Engineer: The target is an endonuclease, and the site is a surface of helices, strands and loops where hydrophobic side chains lie among charged ones.

The target sequence is: MKIKTKKITREGNFFRLEGSSELFDSPSEAIQAFKNTEKAKLKSKAKDGRRFWSHDLQMPFRSYWEIDIAELMTNEGIAWEYEPRRVYFRAEQESYLPDFYLPQYNCFIEVKGYFDMRSKKRCKLFKKYYGSKHGFFLIMEDELKLLRENPKLLYTYLEIAEKERERVEKQIQNRG

The starting minibinder, 64 residues long, is: MTEEDEQMFDNLKAFISGQMKIFKKLAKEAKAAGDERGHRIAKFIFEQLSFLLAAVRLFELSER

Structure prediction before any mutation:
């Protein structure tokens, strides 16, 4: 959705935005103030952490990278769930909210620009408790760049995730 | 995971990343030279190496 146009009215030698008491010396200053207010509304709304709006999907996300991936999956006809469920690791006193779940592939996707130690710990815990039950794939910068050029590579990433799930499952069965 | 296992994974990832840098450079050079076939081949190899690196990352995350 495009930004809603505000009416600007002339009051003597000044200009006023509809619904505001502030006066501006020019229409361009009023427009800039409107844009700054809309940016502040998005920032306040993003106190829950979803600061970035996808116009195509008409919903907010926590990053532009997540928007890119969500739009890519939609264009490919792949169903996805965004932040479907927070998972708790009570023994470790940690939790983790995967970015996406793809029900058609039984696979979770994490989109991560920087893979710090906390993120690595959470991903390891997820794989420890759920790695045999669900696929998991980590999209970092290189994967995102490749996907922007060729969305079809996503199917290879999903296959890699499933092969790893199968390997972990077989490893558990061989111990048991 | 042992310290030796962590070093082995780090060495393997570094090796794959080094190979990826080589083919990224070759792809850029081929494109600059107008060598369309060379560009496609180098890019394809880069993609295959990226798949291998991704698989190694997932394997590493599953190790205890």
């Amino acid at each position: 959705m495009k930004i809603k146009t505000k009416k600007i009215t002339r009051e003597g030698n000044f200009f006023r935005l509809e619904g505001s008491s502030e006066l501006f010396d020019s229409p361009s200053e009023a427009i800039q103030a409107f844009k700054n207010t809309e940016k502040a509304k998005l920032k306040s709304k993003a106190k829950d952490g979803r600061r970035f709006w996808s116009h195509d999907l008409q919903m907010p996300f926590r990053s532009y990278w997540e928007i890119d991936i969500a739009e890519l999956m939609t264009n490919e006809g792949i169903a996805w769930e965004y932040e479907p469920r927070r998972v708790y690791f009570r023994a470790e006193q940690e939790s983790y909210l995967p970015d996406f779940y793809l029900p058609q592939y039984n696979c979770f996707i994490e989109v991560k620009g920087y893979f710090d130690m906390r993120s690595k710990k959470r991903c390891k815990l997820f794989k420890k408790y759920y790695g045999s039950k669900h696929g998991f794939f980590l999209i970092m910068e290189d994967e995102l760049k490749l996907l922007r050029e060729n969305p079809k590579l996503l199917y290879t990433y999903l296959e890699i995730a499933e092969k790893e799930r199968e390997r972990v499952e077989k490893q558990i069965q061989n111990r048991g | 995971m042992t310290e030796e296992d962590e070093q082995m994974f780090d060495n393997l990832k570094a090796f794959i990343s080094g190979q990826m840098k080589i083919f990224k450079k070759l792809a850029k050079e081929a494109k600059a030279a107008g060598d369309e076939r060379g560009h496609r081949i180098a890019k394809f190899i880069f993609e295959q190496l990226s798949f291998l690196l991704a698989a190694v990352r997932l394997f590493e995350l599953s190790e205890r």

How do they meet?

Analyst: The structures and binding outcomes here are computational estimates, and none has been measured. The binder docks through its second helix. Its Phe46, Phe51, Ala54, Leu58 and Leu61 rest on largely nonpolar surface, while its Lys43, Arg57 and Glu60 form salt bridges with target Glu149, Glu143 and Lys120, respectively.

Engineer: What does p.Phe51Val do in that helix?

Analyst: It is expected to reduce affinity sharply. The ring lies across target Leu153, Thr156, Tyr157 and Ile160, and with valine there is no reliable docking. The shorter side chain probably cannot span that patch.

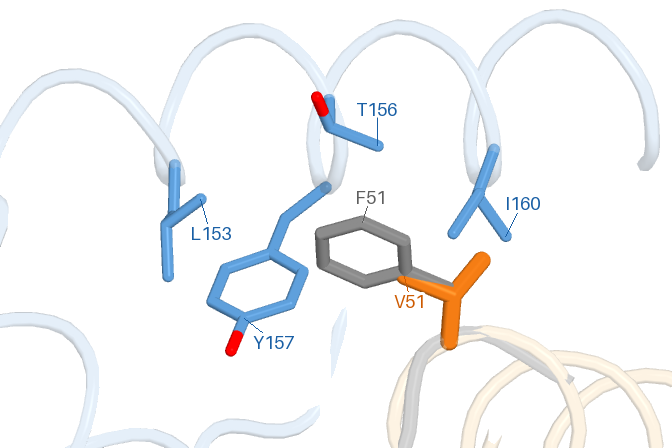
The p.Phe51Val swap is laid onto the earlier pose, with the old side chain gray, the new one orange, and target Leu153, Thr156, Tyr157 and Ile160 blue. Only one of the repeated predictions is pictured each time, with dashes for its possible hydrogen bonds; the description keeps to bonds found in a majority of the models.

Engineer: And p.Leu58Glu/p.Phe59Tyr, further along?

Analyst: Predicted affinity is about unchanged, so the start stays. Glu58 keeps leucine's packing on target Phe136 and Phe137, adding a salt bridge to Lys127 and a hydrogen bond to the Leu138 backbone. Tyr59 rests on target Arg167 as phenylalanine does. Binder Glu47 and Phe51 lose some packing, which may offset the polar gains.

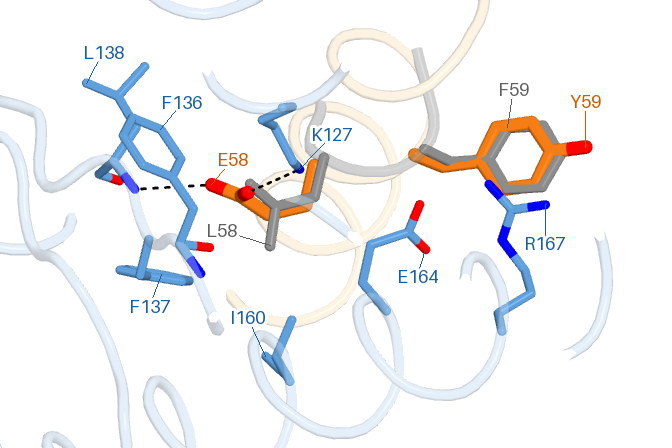
The p.Leu58Glu/p.Phe59Tyr swaps appear with target Lys127, Phe136, Phe137, Leu138 and Arg167.

Engineer: How does p.Lys43Leu/p.Arg57Ile fare?

Analyst: It is a far poorer predicted binder and finds no convincing position. Neither new side chain can form the salt bridges to target Glu149 and Glu143, and arginine's packing on target Met140 goes too. Lost charge pairing is a likely cause, though neither swap is isolated.

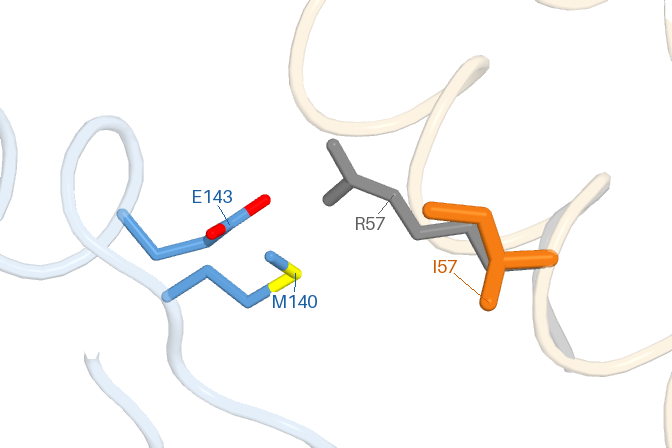
The p.Arg57Ile swap is overlaid on the earlier pose beside target Met140 and Glu143.

Engineer: What about p.Ser62Arg, at the end of the second helix?

Analyst: Expect a large reduction in affinity. Serine hydrogen-bonds to target Lys127 and Glu164, whereas the mutant cannot be placed with confidence. Arginine may be too bulky here, and it would bring positive charge toward that lysine.

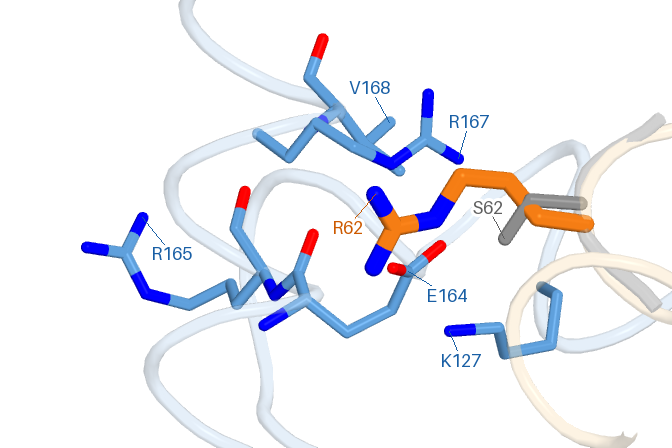
The p.Ser62Arg swap is laid onto the earlier pose near target Lys127, Glu164 and Arg167.

Engineer: What comes of p.Glu63Gln/p.Arg64Asp in the terminal loop?

Analyst: This mutant is a better predicted binder and becomes the best design so far. Binder Arg64 sits close to target Arg175, while aspartate makes no steady contact. Position 63 only grazes the target with either residue. Relief of charge repulsion is a plausible explanation, but the gain belongs to the pair.

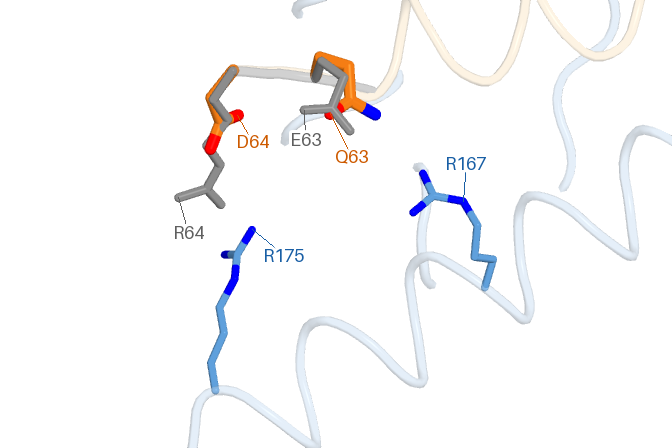
The p.Glu63Gln/p.Arg64Asp swaps are shown with target Arg167 and Arg175.

Engineer: With those carried forward, what does p.Ser50Pro/p.Ala55Val/p.Phe59Tyr do in the second helix?

Analyst: It is expected to reduce affinity greatly. Pro50 packs against target Leu146, which serine only brushes. Position 55 still just reaches target Ile160, and position 59 stays on Arg167, but binder Lys43 loses its salt bridge. Proline lacks the backbone hydrogen that a helix needs and may distort it, although the other swaps could contribute.

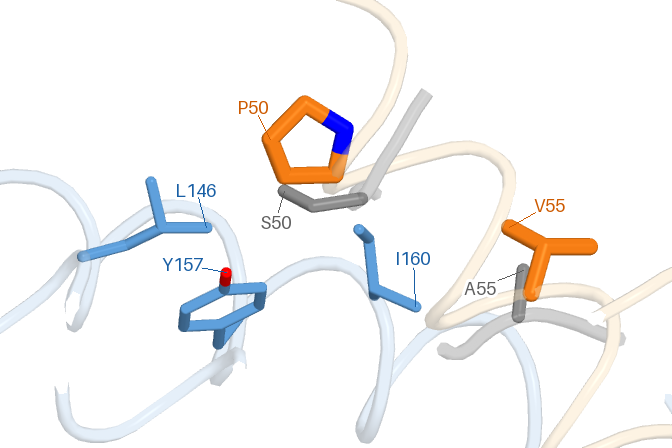
The p.Ser50Pro/p.Ala55Val swaps appear beside target Leu146, Tyr157 and Ile160.

Engineer: And p.Lys24Asp/p.Ala55Met/p.Phe59Lys, across both helices?

Analyst: Together they are expected to enhance affinity, and all three are kept. In the first helix, Asp24 makes no steady contact but removes a positive charge near target Lys145. Met55 packs against target Ile160, which alanine hardly reaches, and binder Ser50 gains a hydrogen bond to target Tyr157. Lys59 still lies on target Arg167 despite their like charges, so not every swap necessarily helps.

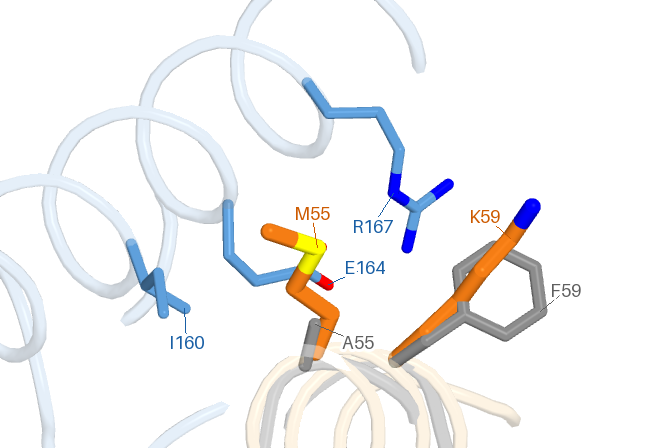
The p.Ala55Met/p.Phe59Lys swaps are shown with target Ile160, Glu164 and Arg167.

Engineer: How does p.Arg57His compare with that design?

Analyst: It is a much poorer predicted binder. Histidine settles against target Phe115, giving up arginine's packing on Met140 and salt bridge to Glu143. Being shorter and mostly neutral, it probably cannot do either job. A new bridge from binder Asp64 to target Arg175 does not compensate.

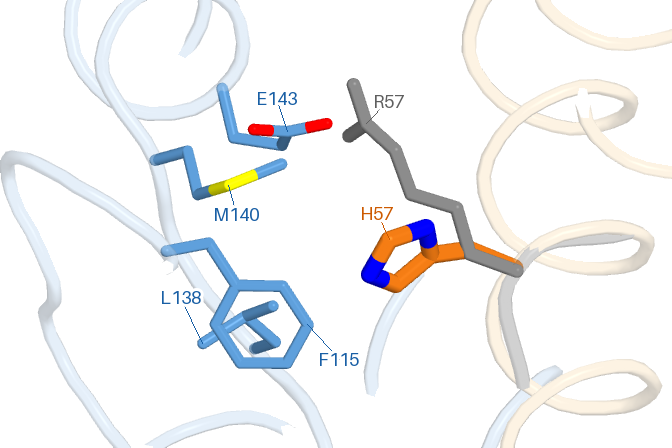
The p.Arg57His swap appears among target Phe115, Leu138, Met140 and Glu143.

Engineer: What about p.Ser50Gly/p.Lys59Phe?

Analyst: That pair is expected to reduce affinity. Glycine loses serine's hydrogen bond to target Tyr157 and generally makes helices less stable. Phe59 keeps the packing on target Arg167 without the like charge, so glycine seems the likelier cause, though the two are not separated.

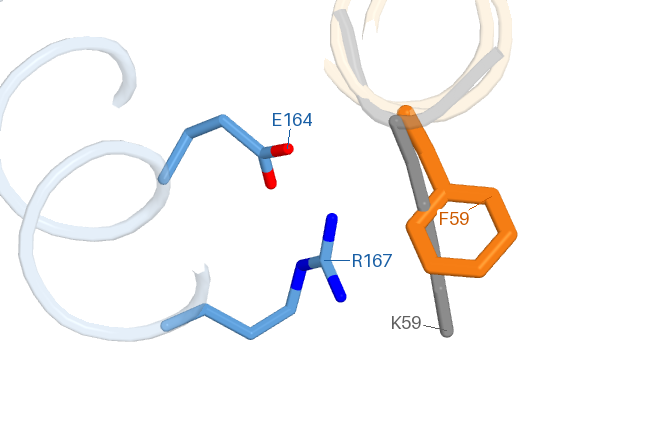
The p.Lys59Phe swap is shown beside target Glu164 and Arg167.

Engineer: What happens with p.Phe46Thr/p.Phe51Ile/p.Ser62Phe?

Analyst: The result is a far poorer predicted binder with no dependable pose. It removes the rings that cover target Leu146 and the patch around Tyr157, and replaces serine's hydrogen-bonding group with a bulky ring. The separate swaps at binder positions 51 and 62 make both suspects, while the effect at 46 cannot be read from this mutant.

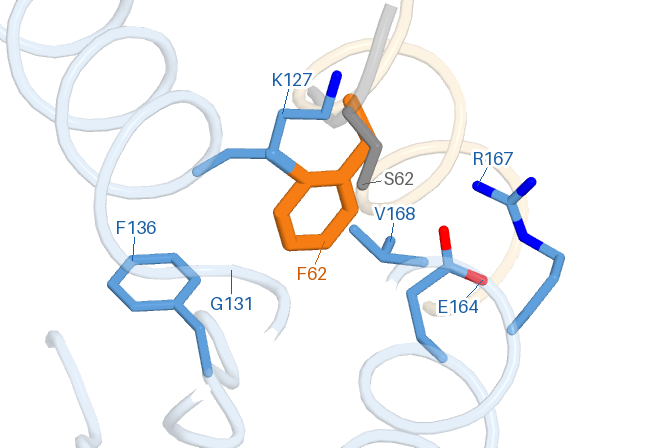
The p.Ser62Phe swap appears with target Lys127, Phe136, Glu164 and Arg167.

Engineer: And p.Glu47Asp/p.Glu60Asp, both in the second helix?

Analyst: Affinity is expected to fall steeply, although the charges are unchanged. Asp60 keeps the salt bridge to target Lys120, but Asp47 leaves target Leu153 and only skims Leu146. The binder also loses the Ser50 hydrogen bond and Leu58's contact with target Ala161. Glutamate's reach, or its greater preference for helices, may matter.

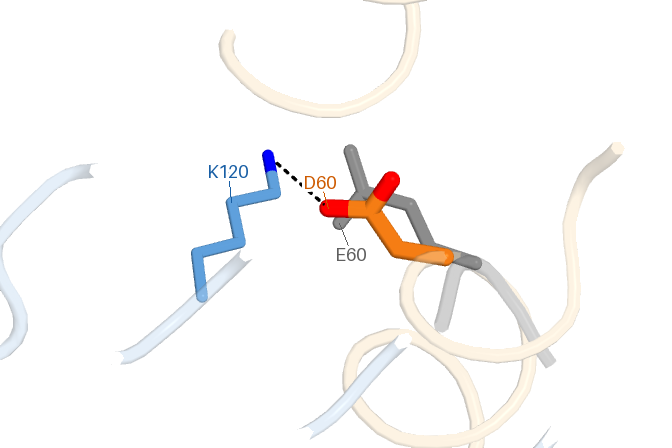
The p.Glu60Asp swap is shown with target Lys120.

Engineer: How does p.Glu47Trp/p.Leu58Phe/p.Lys59Arg turn out?

Analyst: It is a much poorer predicted binder, and its placement is uncertain. Before the swaps, Glu47 lies on target Leu153, Lys59 on target Arg167, and Leu58 among target Phe136, Phe137, Ile160, Ala161 and Glu164. Larger side chains may crowd these places, particularly the pocket around position 58.

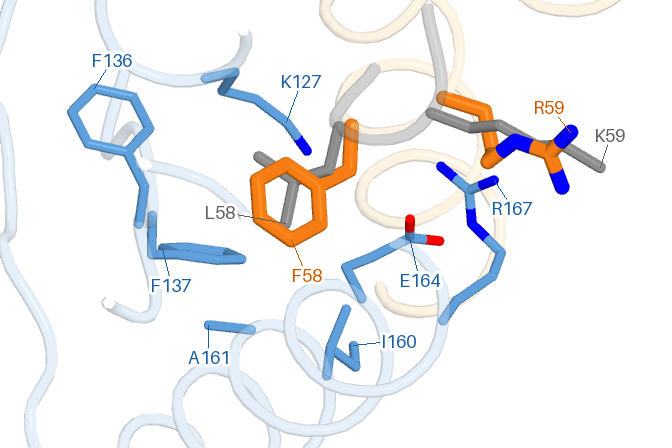
The p.Leu58Phe/p.Lys59Arg swaps appear with target Phe136, Phe137, Ile160, Ala161, Glu164 and Arg167.

Engineer: What does p.Arg57Pro do?

Analyst: A large reduction in affinity is expected. No credible complex forms in the prediction. Proline cannot replace arginine's contacts with target Met140 and Glu143, and it probably disrupts the binding helix as well.

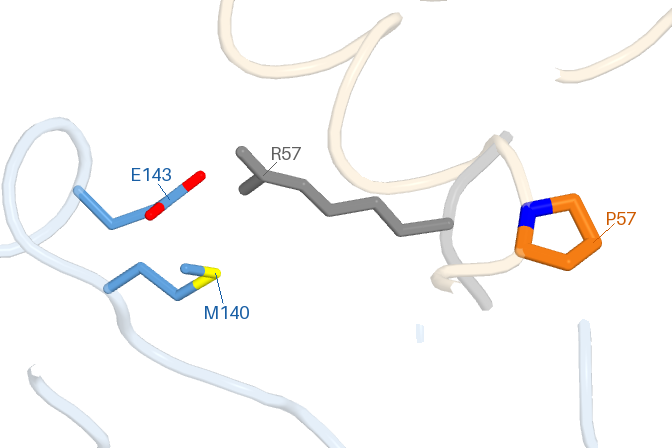
The p.Arg57Pro swap is overlaid on the earlier pose near target Met140 and Glu143.

Engineer: And p.Met55Trp/p.Ser62Tyr?

Analyst: This mutant is a far poorer predicted binder, without a trustworthy pose. Large rings replace the methionine on target Ile160 and the serine bonded to target Lys127 and Glu164. Either could be responsible, but the result fits the other bulky swaps at position 62, which suggest little room there.

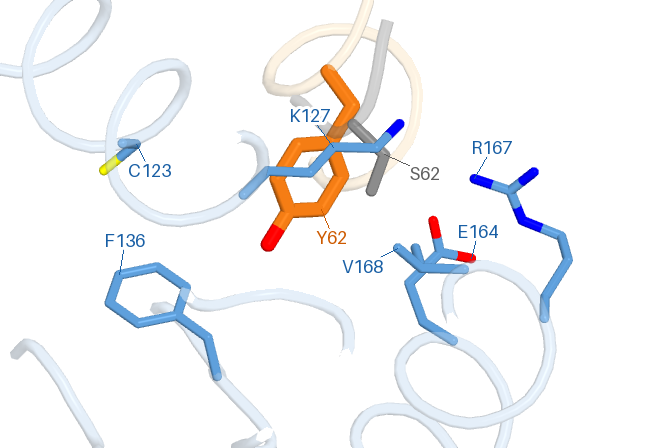
The p.Ser62Tyr swap is shown among target Lys127, Phe136, Glu164 and Arg167.

Engineer: What about p.Leu61Arg, near the end of the second helix?

Analyst: It is expected to reduce affinity substantially. Leucine sits against target Phe115, Cys123 and Lys127. Arginine instead reaches target Leu138, Met140 and Glu143, and the binder shifts, losing contacts made by its Lys43, Phe46 and Glu47. The new salt bridge and hydrogen bond apparently do not repay those losses.

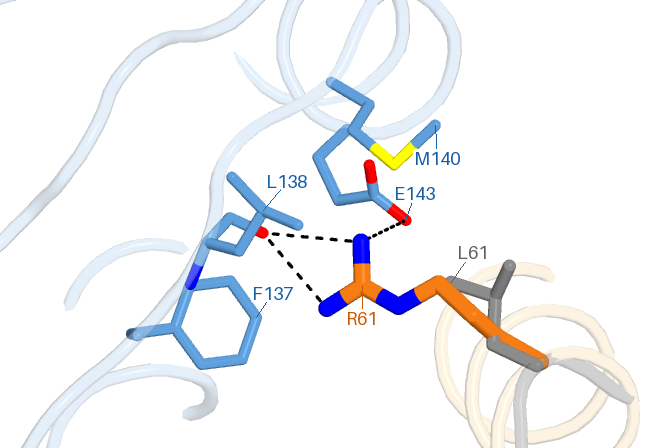
The p.Leu61Arg swap appears with the old binder laid onto the new pose, near target Phe137, Leu138, Met140 and Glu143.

Engineer: What about p.Phe46Glu, earlier in that helix?

Analyst: It is expected to enhance affinity, making this the best design so far. Glutamate still packs against target Leu146, so the ring appears dispensable. Elsewhere, binder Glu47 gains a hydrogen bond to target Asn150, Ala54 meets target Ile160, and Asp64 pairs with target Arg175. The local contact does not explain the gain, which may reflect a subtly better fit along the helix.

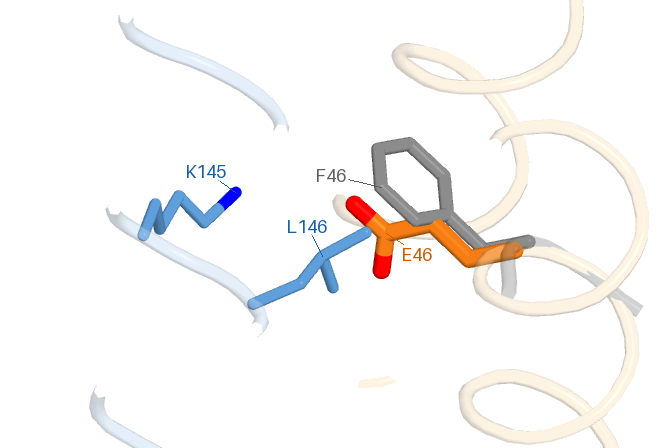
The p.Phe46Glu swap is shown beside target Lys145 and Leu146.

Engineer: With that kept, how does p.Leu61Asp fare?

Analyst: It is a much poorer predicted binder. Aspartate forms a salt bridge with target Lys127 but abandons Phe115 and Cys123. Binder Leu58 loses some packing, and Ser62 trades its hydrogen bond to target Lys127 for one to Arg167. With both charges disfavored, position 61 appears to need a hydrophobic side chain.

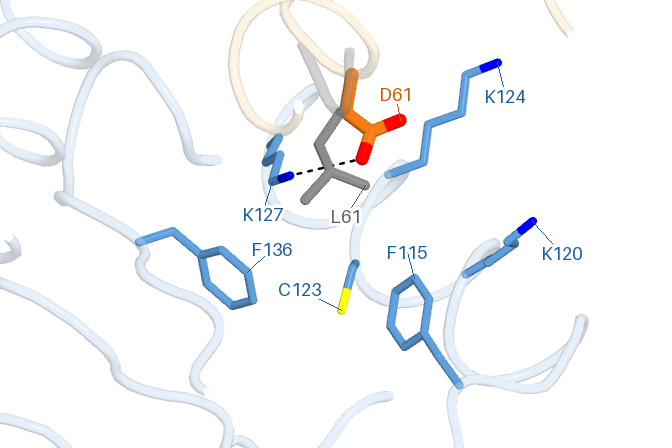
The p.Leu61Asp swap appears among target Phe115, Cys123, Lys127 and Phe136.

Engineer: Which design is best overall?

Analyst: The one carrying p.Lys24Asp/p.Phe46Glu/p.Ala55Met/p.Phe59Lys/p.Glu63Gln/p.Arg64Asp. It is a far better predicted binder than the start, with a confidently modelled interface.

Its sequence is: MTEEDEQMFDNLKAFISGQMKIFDKLAKEAKAAGDERGHRIAKFIEEQLSFLLAMVRLKELSQD

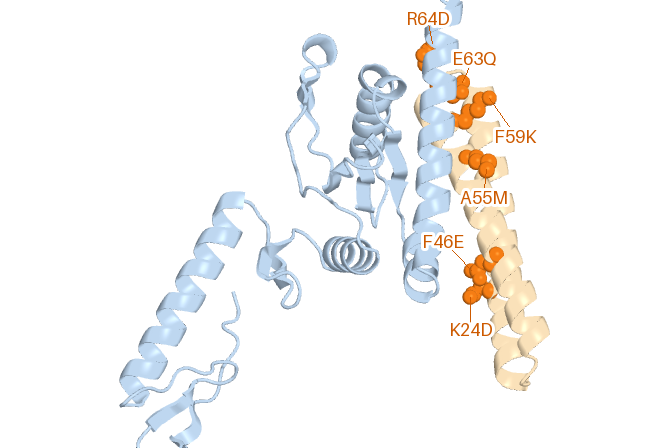
The whole final complex has the target in pale blue and the binder in pale orange, with side chains that differ from the start as orange spheres.

Engineer: So what does this target want from a binder?

Analyst: The predictions favor an unbroken helix with well-fitted hydrophobic side chains: Phe51 on the target patch around Tyr157, Leu58 against target Phe136 and Phe137, and Leu61 against target Phe115 and Cys123. Met55 may add to this at target Ile160. They also favor the long, positive Arg57 opposite target Glu143 and a small hydrogen-bonding residue at 62. Combined swaps give less direct support for Ser50 and Glu47.

Around that core, the preferred design is acidic. Its Asp24 and Asp64 pair with target Lys145 and Arg175 in the final model, and glutamate outperforms phenylalanine at 46. The predictions argue against proline or glycine within the binding helix, a smaller side chain at 51, losing arginine at 57, charge at 61 and bulk at 62.